Biochemist: Which surface of the target does this nanobody cover?

Structural biologist: A largely acidic helix face, with the neighboring strands and loops, on a DUF6894 domain-containing protein from the Rhizobium/Agrobacterium group. All structures and binding effects here are computed, not measured.

Biochemist: I number each chain sequentially, with no antibody scheme.

The target is: MARYFFDLINGDGPVRDNEGQEISTREEISREVSRILSDIAREEFPERGKGAISIEVRNEHGQPVFTGRLSFQTQWHDEPEL

The starting nanobody is: QVQLQESGGGLVQPGSSLRLSCAASGFYIQYFNLHWVRQAPGKGPEWVSIINPQGGETNYATSVKGRFSISRDNPSKTLYLQMNSLRPEDSAVYYCARRATHPGPVDLDYLLKYRGQGTQVTVSS

Modelled complex:
């Protein structure tokens, strides 16, 4: 088990995780990143129509060890003429 | 499921102090601005205060500045409002609310969508 820090990066600059979490496996890190991204995106993306957010995971030494990115964008296609 | 639950309201005399709490669950509180909003009977909602995700930046409505103090404890997932020198015009239902960090002015309609059930504060002489 080691402590990892999950920083949020969005268009407004980083939101640093100063608390961190004790996690024992890479799979747990990946699942936690997915949960955080999903939680934030549920509110943000429907209101904006497009966007991107990232979580950067740091170890106890401040080194980046994992990054998750979630992006959303939509595009209308032209309707053919009758 | 996102939940915000306010508590600590009551009936008090003018000049009294009261501390409101808001318990948060179902989301990662440390990534959100937290707000207090209040609504008196027959009046529109009024924004009260904001605190940033790390707790170092706060701001207040002019009507409460110098009397109210917002704070948060991210490990316990709790938001607080210390209300001092209470006045009859502070009587309202108080709601806590959240929003991810965003540029721009406070959006009351957005905050009201993502609020708790509220706690009643009544200041009467």
């Amino acid at each position: 088990m080691a402590r990892y820090f999950f920083d949020l990066i969005n268009g407004d600059g980083p939101v640093r995780d100063n608390e961190g979490q004790e996690i024992s496996t890479r799979e747990e890190i990946s699942r936690e990143v997915s949960r955080i991204l999903s939680d934030i995106a549920r509110e943000e993306f429907p209101e904006r129509g497009k966007g991107a957010i990232s979580i950067e995971v740091r170890n106890e030494h401040g080194q980046p060890v994992f990054t998750g990115r979630l992006s959303f964008q939509t595009q209308w296609h032209d309707e053919p003429e009758l | 499921q996102v939940q915000l639950q306010e508590s600590g309201g009551g009936l008090v005399q003018p000049g009294s102090s009261l501390r409101l709490s808001c318990a948060a669950s179902g989301f990662y509180i440390q990534y959100f601005n937290l707000h207090w909003v209040r609504q008196a009977p027959g009046k529109g909602p009024e924004w009260v205060s904001i605190i940033n995700p790390q707790g170092g930046e706060t701001n207040y409505a002019t009507s409460v500045k110098g009397r109210f103090s917002i704070s948060r404890d991210n490990p316990s997932k709790t938001l607080y409002l210390q209300m001092n020198s209470l006045r009859p015009e502070d009587s309202a239902v108080y709601y806590c609310a959240r929003r991810a960090t965003h540029p721009g002015p406070v959006d009351l309609d957005y905050l009201l969508k993502y609020r708790g059930q509220g706690t009643q504060v009544t200041v009467s002489s």

The best design so far serves as the parent sequence. Binder Y110 hydrogen-bonds to target E43 and rests against E47, which forms a salt bridge with binder K113. How does Y110R+K113F bind by comparison?

Structural biologist: More weakly, by prediction. The mutant has no reliable pose, so I can only suspect that losing those CDR3 contacts is responsible.

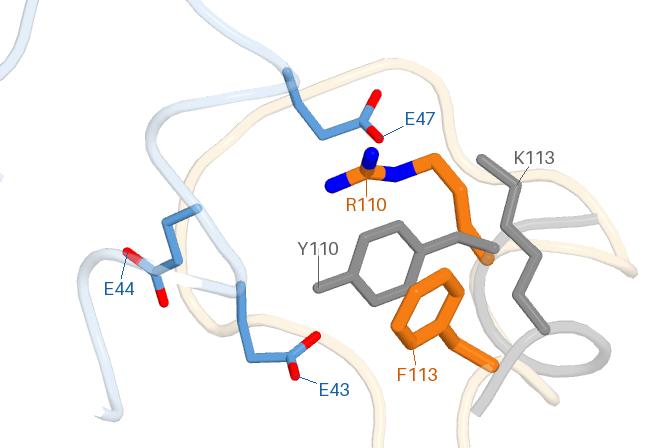
Y110R+K113F near target E43, E44 and E47, with old side chains gray, new ones orange and target residues blue. In every panel, a dashed line is a polar contact in that particular model; the discussion ignores those that don't recur across predictions.

Biochemist: Binder T101 hydrogen-bonds to target N10, and binder H102 to target D12, E44 and R48. Is T101R+H102S worth it?

Structural biologist: Not for binding; little change is expected, and the parent sequence stays. The arginine pairs with target E44 but approaches positive R48, while the serine keeps only the backbone bond to D12. Gains and losses may cancel.

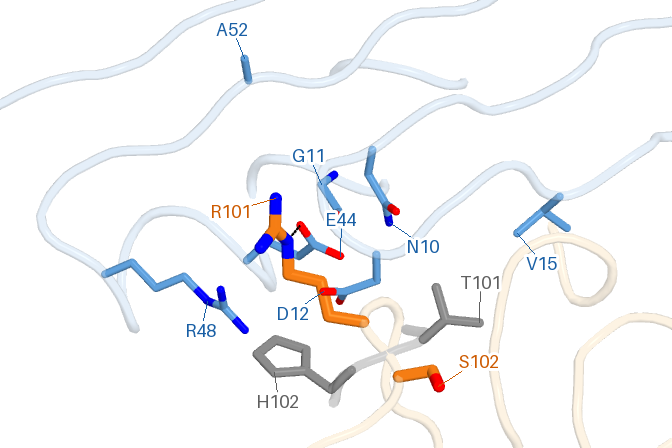
T101R+H102S with target N10, D12, E44 and R48.

Biochemist: In CDR1, Q30 grazes target V15, and in CDR3, A100 lies against target E44. Does Q30K+A100K compromise recognition?

Structural biologist: No, predicted recognition improves, and both mutations are kept. K30 forms a salt bridge with target D17, and K100 still meets E44, though near R48. Binder T101 and H102 lose their bonds to target N10 and D12. Lysines plausibly suit this acidic surface, but I can't divide the credit.

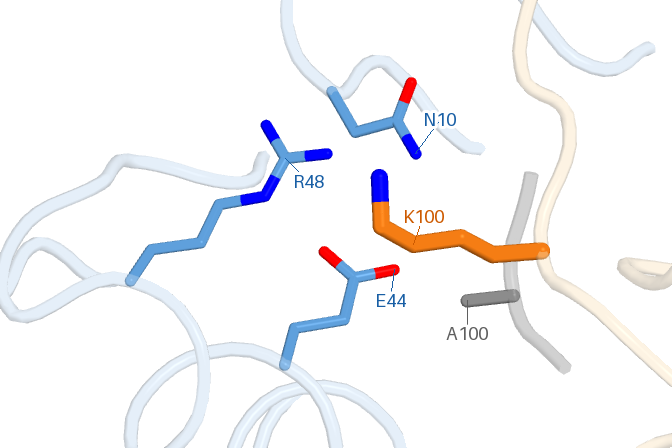
A100K with target N10, E44 and R48.

Biochemist: Binder R99 has no stable contact, and H102 now only brushes target D12 and R48. How does R99G+H102S compare with the parent sequence?

Structural biologist: It is predicted to bind more tightly and becomes the parent sequence. Neither new residue makes much contact, and binder K100 leaves target E44, but binder T101 gains packing against target L8 and hydrogen bonds to N10. Smaller neighbors may let the threonine settle in.

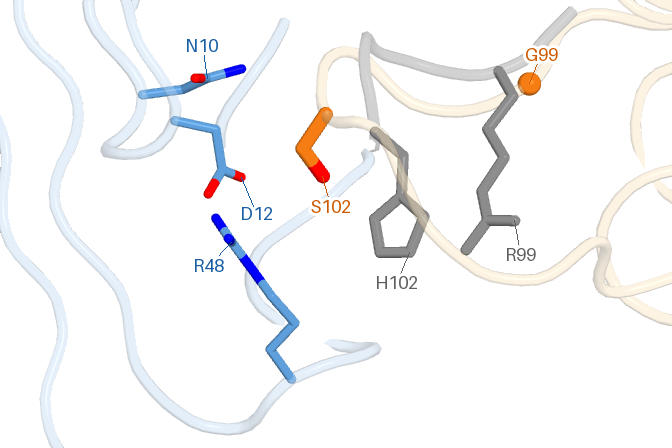
R99G+H102S with target N10, D12 and R48.

Biochemist: Binder F27 skims target D39, and binder S102 skims N10 and D12. I'm thinking about F27Y+S102Y. Worth it?

Structural biologist: Probably not; binding is predicted to fall. Y27 makes no lasting contact. Y102 lies against target N10, E44 and R48, but binder T101 loses its backbone bond to N10, and K30 its packing against target D17. The added ring may displace more useful contacts.

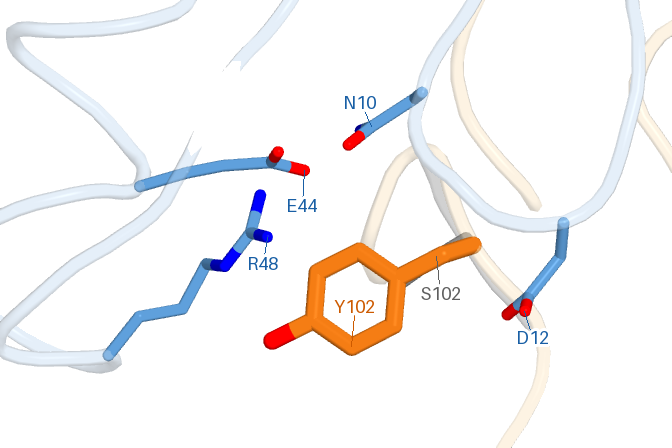
S102Y with target N10, D12, E44 and R48.

Biochemist: Q54 in CDR2 hydrogen-bonds to the backbone of target R16. Binder T101 touches target L8 and bonds to N10 and E44. Does Q54D+T101R compromise recognition?

Structural biologist: Yes, predicted recognition suffers. D54 loses contact. R101 reaches target L8, I40, E44 and the G13 backbone but drops the N10 bonds, and binder F32 comes off I40. Either mutation could be responsible, since both give up hydrogen bonds.

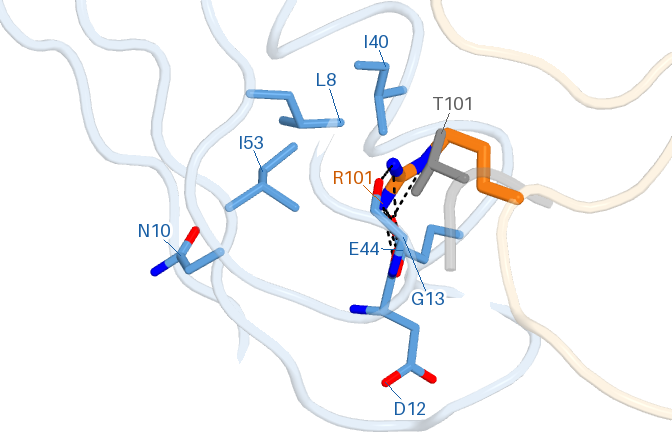
T101R with target L8, N10, G13, I40 and E44.

Biochemist: Binder Y31 hydrogen-bonds to the backbone of target F6 and nestles among F6, L8, V15, I36 and I40. Binder F32 also touches I40. How does Y31V+F32V bind?

Structural biologist: Far more weakly than the parent sequence, by prediction. No dependable pose emerges, but valines are probably too short to cover that hydrophobic patch as the rings do.

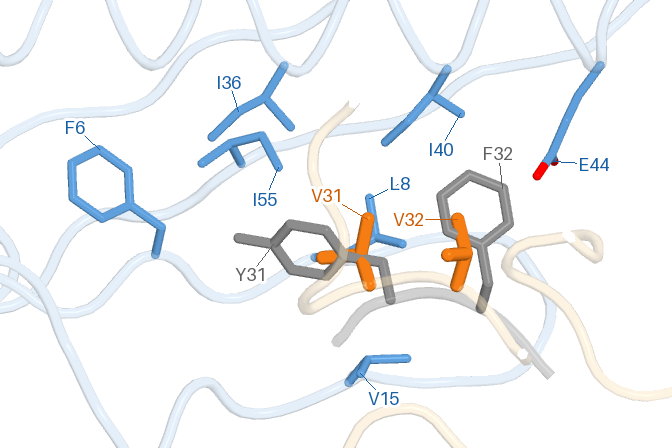
Y31V+F32V with target F6, L8, V15, I36 and I40.

Biochemist: Y31P+T101H replaces that same tyrosine, along with the threonine bonded to target N10 and E44. Is it worthwhile?

Structural biologist: Probably not; predicted binding falls steeply. The mutant can't be placed with confidence. Proline can't reproduce the tyrosine's reach or hydroxyl and may distort CDR1, while histidine may fit poorly in the threonine's space.

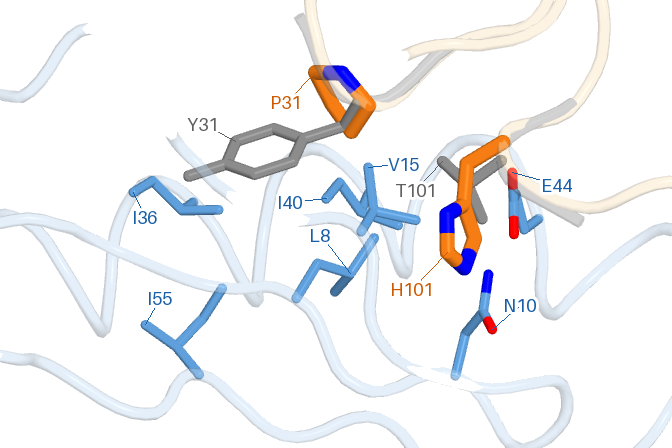
Y31P+T101H laid onto the parent sequence's pose, with target L8, N10, I36, I40 and E44.

Biochemist: In CDR3, R98 forms a salt bridge with target E43, P103 rests on target D12, and G104 has no steady partner. Does R98K+P103K+G104R compromise recognition?

Structural biologist: No, it is predicted to improve, and all three are carried forward. K98 keeps the bridge, K103 makes a backbone hydrogen bond to D12, and R104 sits near target R48, a like charge. Binder K100 now touches target E44 and pairs with E47, and binder Y114 meets E43. The loop as a whole may sit better against the acidic helix.

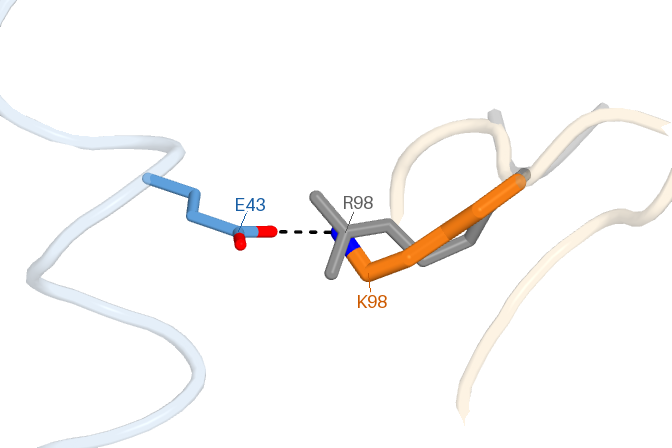
R98K with target E43.

Biochemist: Binder K30 and K100 form salt bridges with target D17 and E47, respectively. How does K30Y+K100N compare with this parent sequence?

Structural biologist: Its modelled binding is weaker. Y30 only grazes the target, and N100 touches target E44 without a bridge to E47. Binder Q54 gains a hydrogen bond to target N18, apparently too little to replace the charge pairs.

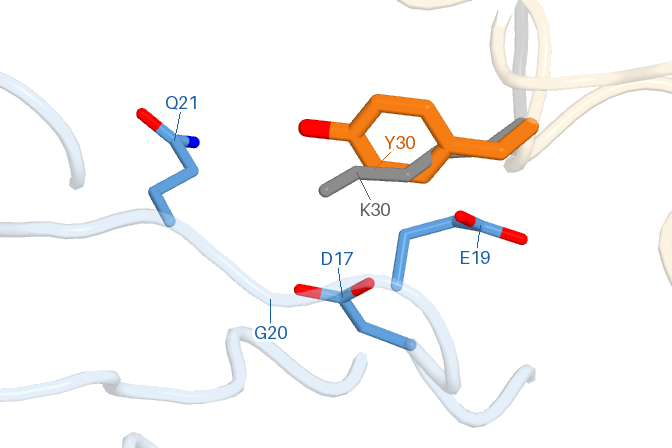
K30Y with target D17, E19 and Q21.

Biochemist: Binder T101 now fits against target L8, I40 and E44, bonding to N10 and E44 through both backbone and side chain. Binder S102 just brushes N10 and D12. Is T101N+S102H worth making?

Structural biologist: Probably not; a loss of binding is expected. N101 keeps only a bond to N10, H102 finds no stable partner, and binder F32, K100 and Y114 lose packing. Asparagine is polar but lacks threonine's methyl group, which may matter beside hydrophobic residues.

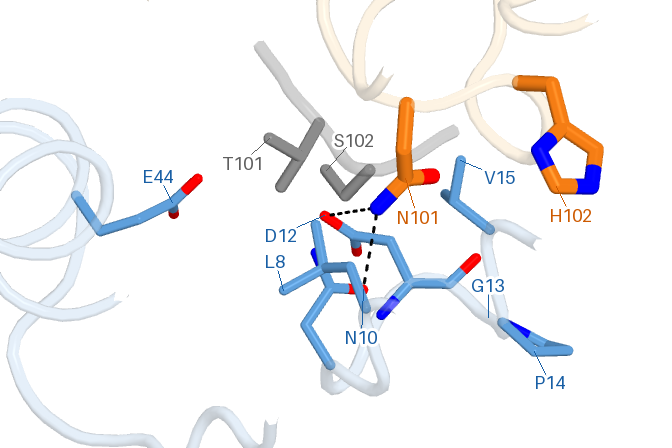
T101N+S102H with target L8, N10, D12 and E44.

Biochemist: T101R+K103L changes that threonine and the lysine whose backbone bonds to target D12. Does recognition suffer?

Structural biologist: Yes, in the prediction. R101 again pairs with target E44 and bonds to the G13 backbone in place of N10, while L103 loses contact. Binder Y110 gains a bond to target E43, but binder F32, K100 and Y114 lose packing. Arginine was tolerated alongside H102S, before T101 had its fuller network, so its cost may depend on the surrounding loop.

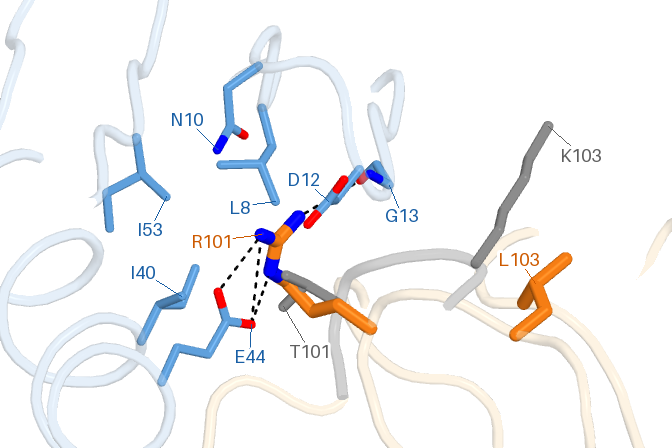
T101R+K103L with target L8, N10, D12, G13 and E44.

Biochemist: Binder P53 leans on target V15, and binder Y114 on target E43. Describe how P53W+Y114N binds.

Structural biologist: Less tightly than the parent sequence, as computed. W53 still touches just V15, N114 loses contact, and binder K100 slips off target E44. The larger ring seems to add nothing that offsets the lost packing along the helix.

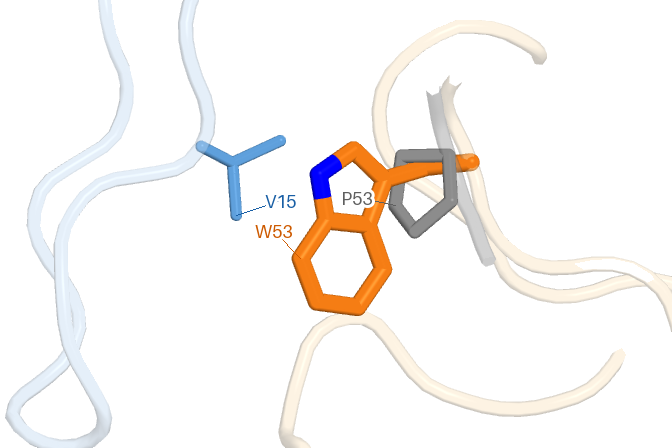
P53W with target V15.

Biochemist: Binder Y31 still bonds to the target F6 backbone within the hydrophobic patch, and binder S102 lightly touches N10 and D12. Would Y31F+S102D pay off?

Structural biologist: Probably not; predicted binding drops. F31 contacts target F6, L8 and I36 but has no hydroxyl for the bond. D102 pairs with target R48, yet lies near acidic D12 and E44, and binder Y28 leaves target D39. Both the missing bond and charge repulsion could contribute.

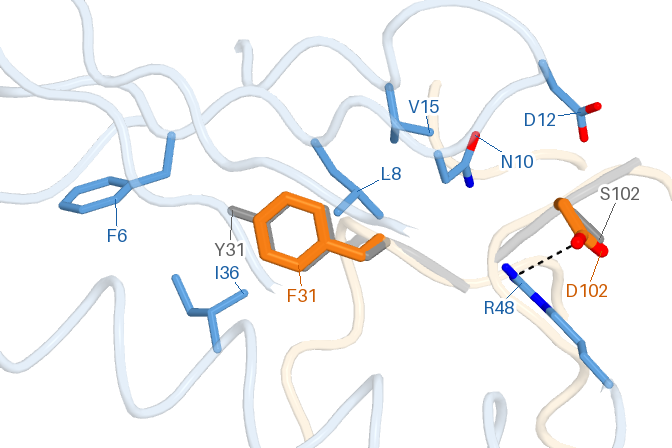
Y31F+S102D with target F6, L8, D12, I36 and R48.

Biochemist: Binder Y28 hydrogen-bonds to target E32 and lies along R35, I36 and D39. Does Y28H+Y31W, which also alters the tyrosine in the patch, compromise recognition?

Structural biologist: Yes, severely, according to the prediction. H28 bonds to R35 and keeps packing only against I36. W31 retains the bond to target F6, but neither it nor binder F32 holds I40. That bond evidently isn't sufficient when the fit along the helix deteriorates.

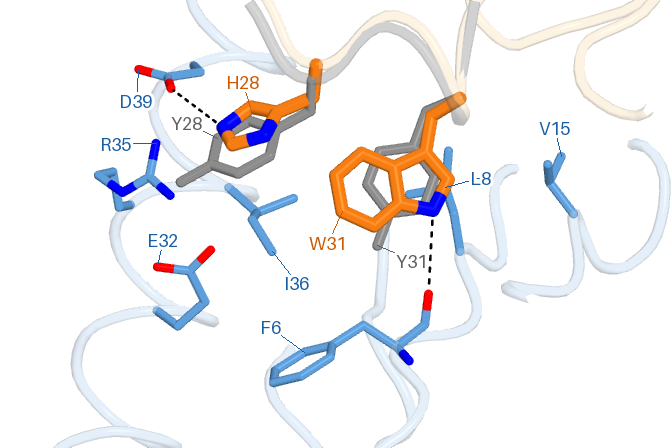
Y28H+Y31W with target F6, L8, E32, R35, I36 and D39.

Biochemist: With binder Y31 bonded to target F6, and binder K103 to target D12, how does Y31L+K103L compare?

Structural biologist: It is predicted to bind much more weakly. L31 touches target L8, V15 and I36, but both bonds disappear. Binder Y28 shifts from target R35 and D39 toward F6 and D17, and binder K30 loses its salt bridge. Hydrophobicity alone seems unable to hold CDR1 in position.

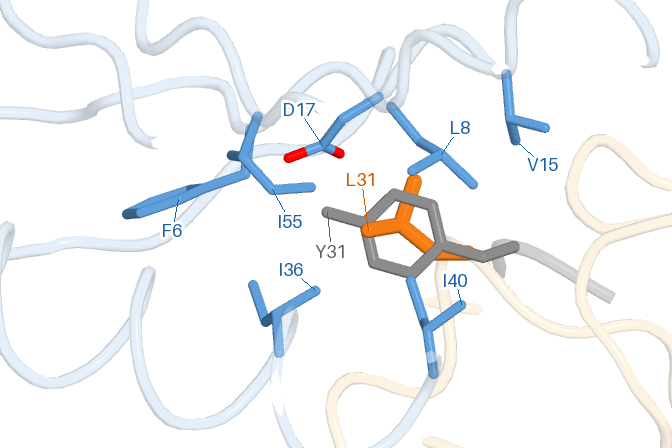
Y31L with target F6, L8, V15, D17, I36 and I40.

Biochemist: Binder K98 and K100 pair with target E43 and E47, while Y31 occupies the patch. Is Y31V+K98N+K100R worth it?

Structural biologist: Probably not; a large loss is predicted. V31 reaches only target L8 and I40, N98 hardly meets E43, and R100 touches E47 without a salt bridge. CDR1 contacts rearrange, with binder Y28 leaving target E32 and R35 and binder K30 pairing with target E19. An underfilled patch and the lost CDR3 bridges probably add up.

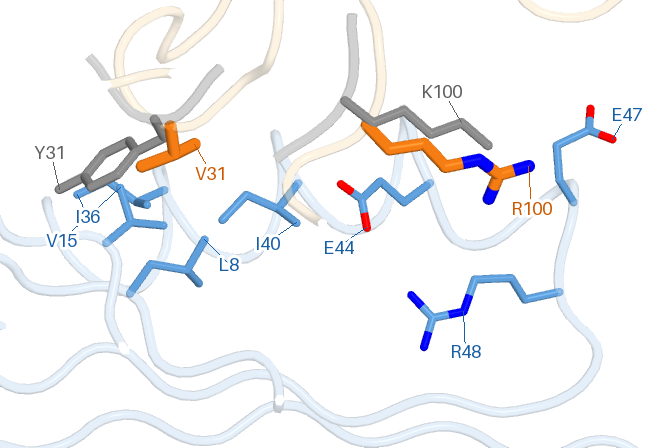
Y31V+K100R with target L8, I40, E44 and E47.

Biochemist: Y31W+K103Y puts different rings at the binder positions bonded to target F6 and D12. Is recognition compromised?

Structural biologist: Yes, predicted recognition is far poorer. W31 keeps the F6 bond but misses target I40, and Y103 only grazes D12. Binder Y28, though unchanged, loses packing against target E32, R35 and D39, so the bulkier tryptophan may push CDR1 off the helix.

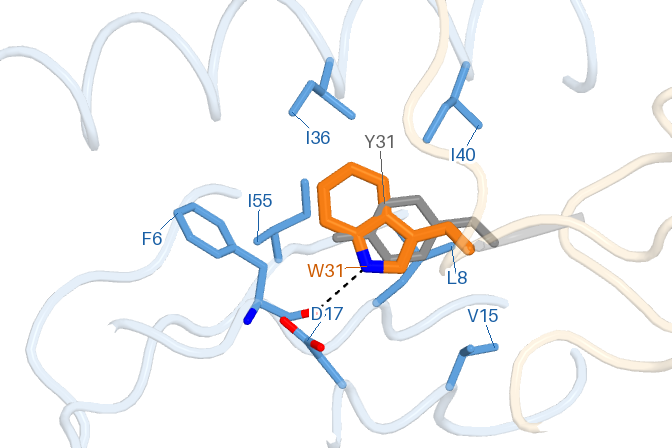
Y31W with target F6, L8, V15, I36 and I40.

Biochemist: Binder T101 links target N10 and E44, and binder K103 holds D12 through its backbone. How does T101N+K103P bind relative to the parent sequence?

Structural biologist: More weakly, in the prediction. N101 keeps target L8 and N10 but loses I40 and E44. P103, lacking a backbone NH, scarcely meets D12. Binder S102 picks up D12, while binder Y28 and K100 lose some packing. The thinner hydrogen-bond network is a likely cause.

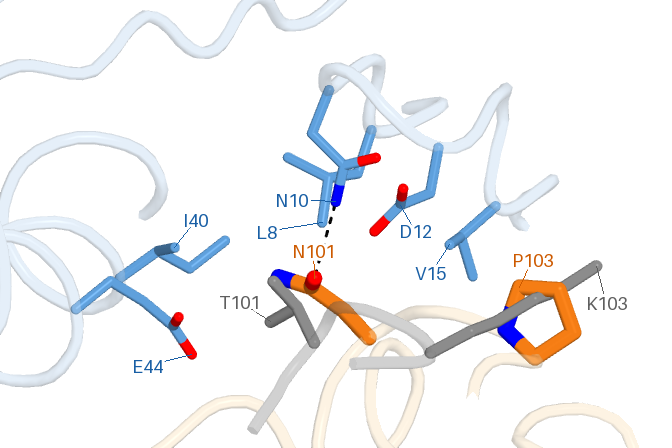
T101N+K103P with target L8, N10, D12, I40 and E44.

Biochemist: Which design ranks highest overall?

Structural biologist: The one carrying Q30K+R98K+R99G+A100K+H102S+P103K+G104R. It is predicted to bind far better than the start, with a confidently modelled interface.

Its sequence is: QVQLQESGGGLVQPGSSLRLSCAASGFYIKYFNLHWVRQAPGKGPEWVSIINPQGGETNYATSVKGRFSISRDNPSKTLYLQMNSLRPEDSAVYYCAKGKTSKRPVDLDYLLKYRGQGTQVTVSS

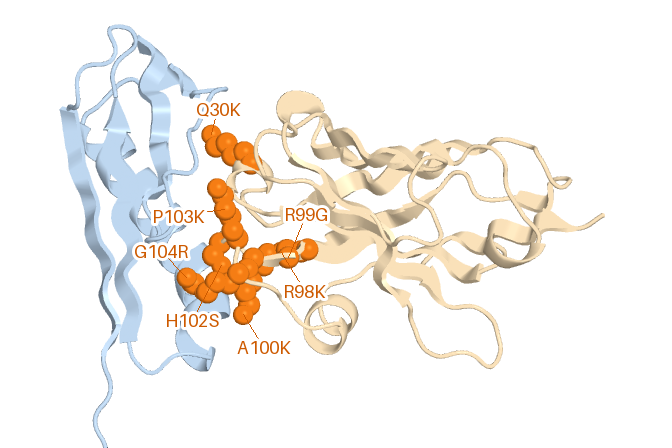
The whole final complex, with the target pale blue, the binder pale orange and side chains that differ from the start as orange spheres.

Biochemist: So what does this target want from a binder?

Structural biologist: The predictions favor a close-fitting hydrophobic center flanked by positive charges. At binder position 31 they favor tyrosine, whose ring covers target L8, V15, I36 and I40 while its hydroxyl reaches the F6 backbone. Every mutant replacing it ranks lower, the phenylalanine one least severely, though each carries other mutations too. Binder Y28 and F32 extend that packing along the helix, and P53 and Q54 hold target V15 and the R16 backbone.

In CDR3 they favor threonine at 101, small enough to sit against target L8 and I40 while bonding to N10 and E44, with glycine at 99 and serine at 102 nearby. Binder lysines at 30, 98 and 100 pair with target D17, E43 and E47. The backbone of binder K103 holds target D12, and binder Y110 and Y114 rest against the helix glutamates.

They argue against shrinking or enlarging the ring at 31, trading those salt bridges for neutral side chains, and putting bulky or acidic residues at 102. A new contact also deserves suspicion whenever it costs the neighboring residues theirs.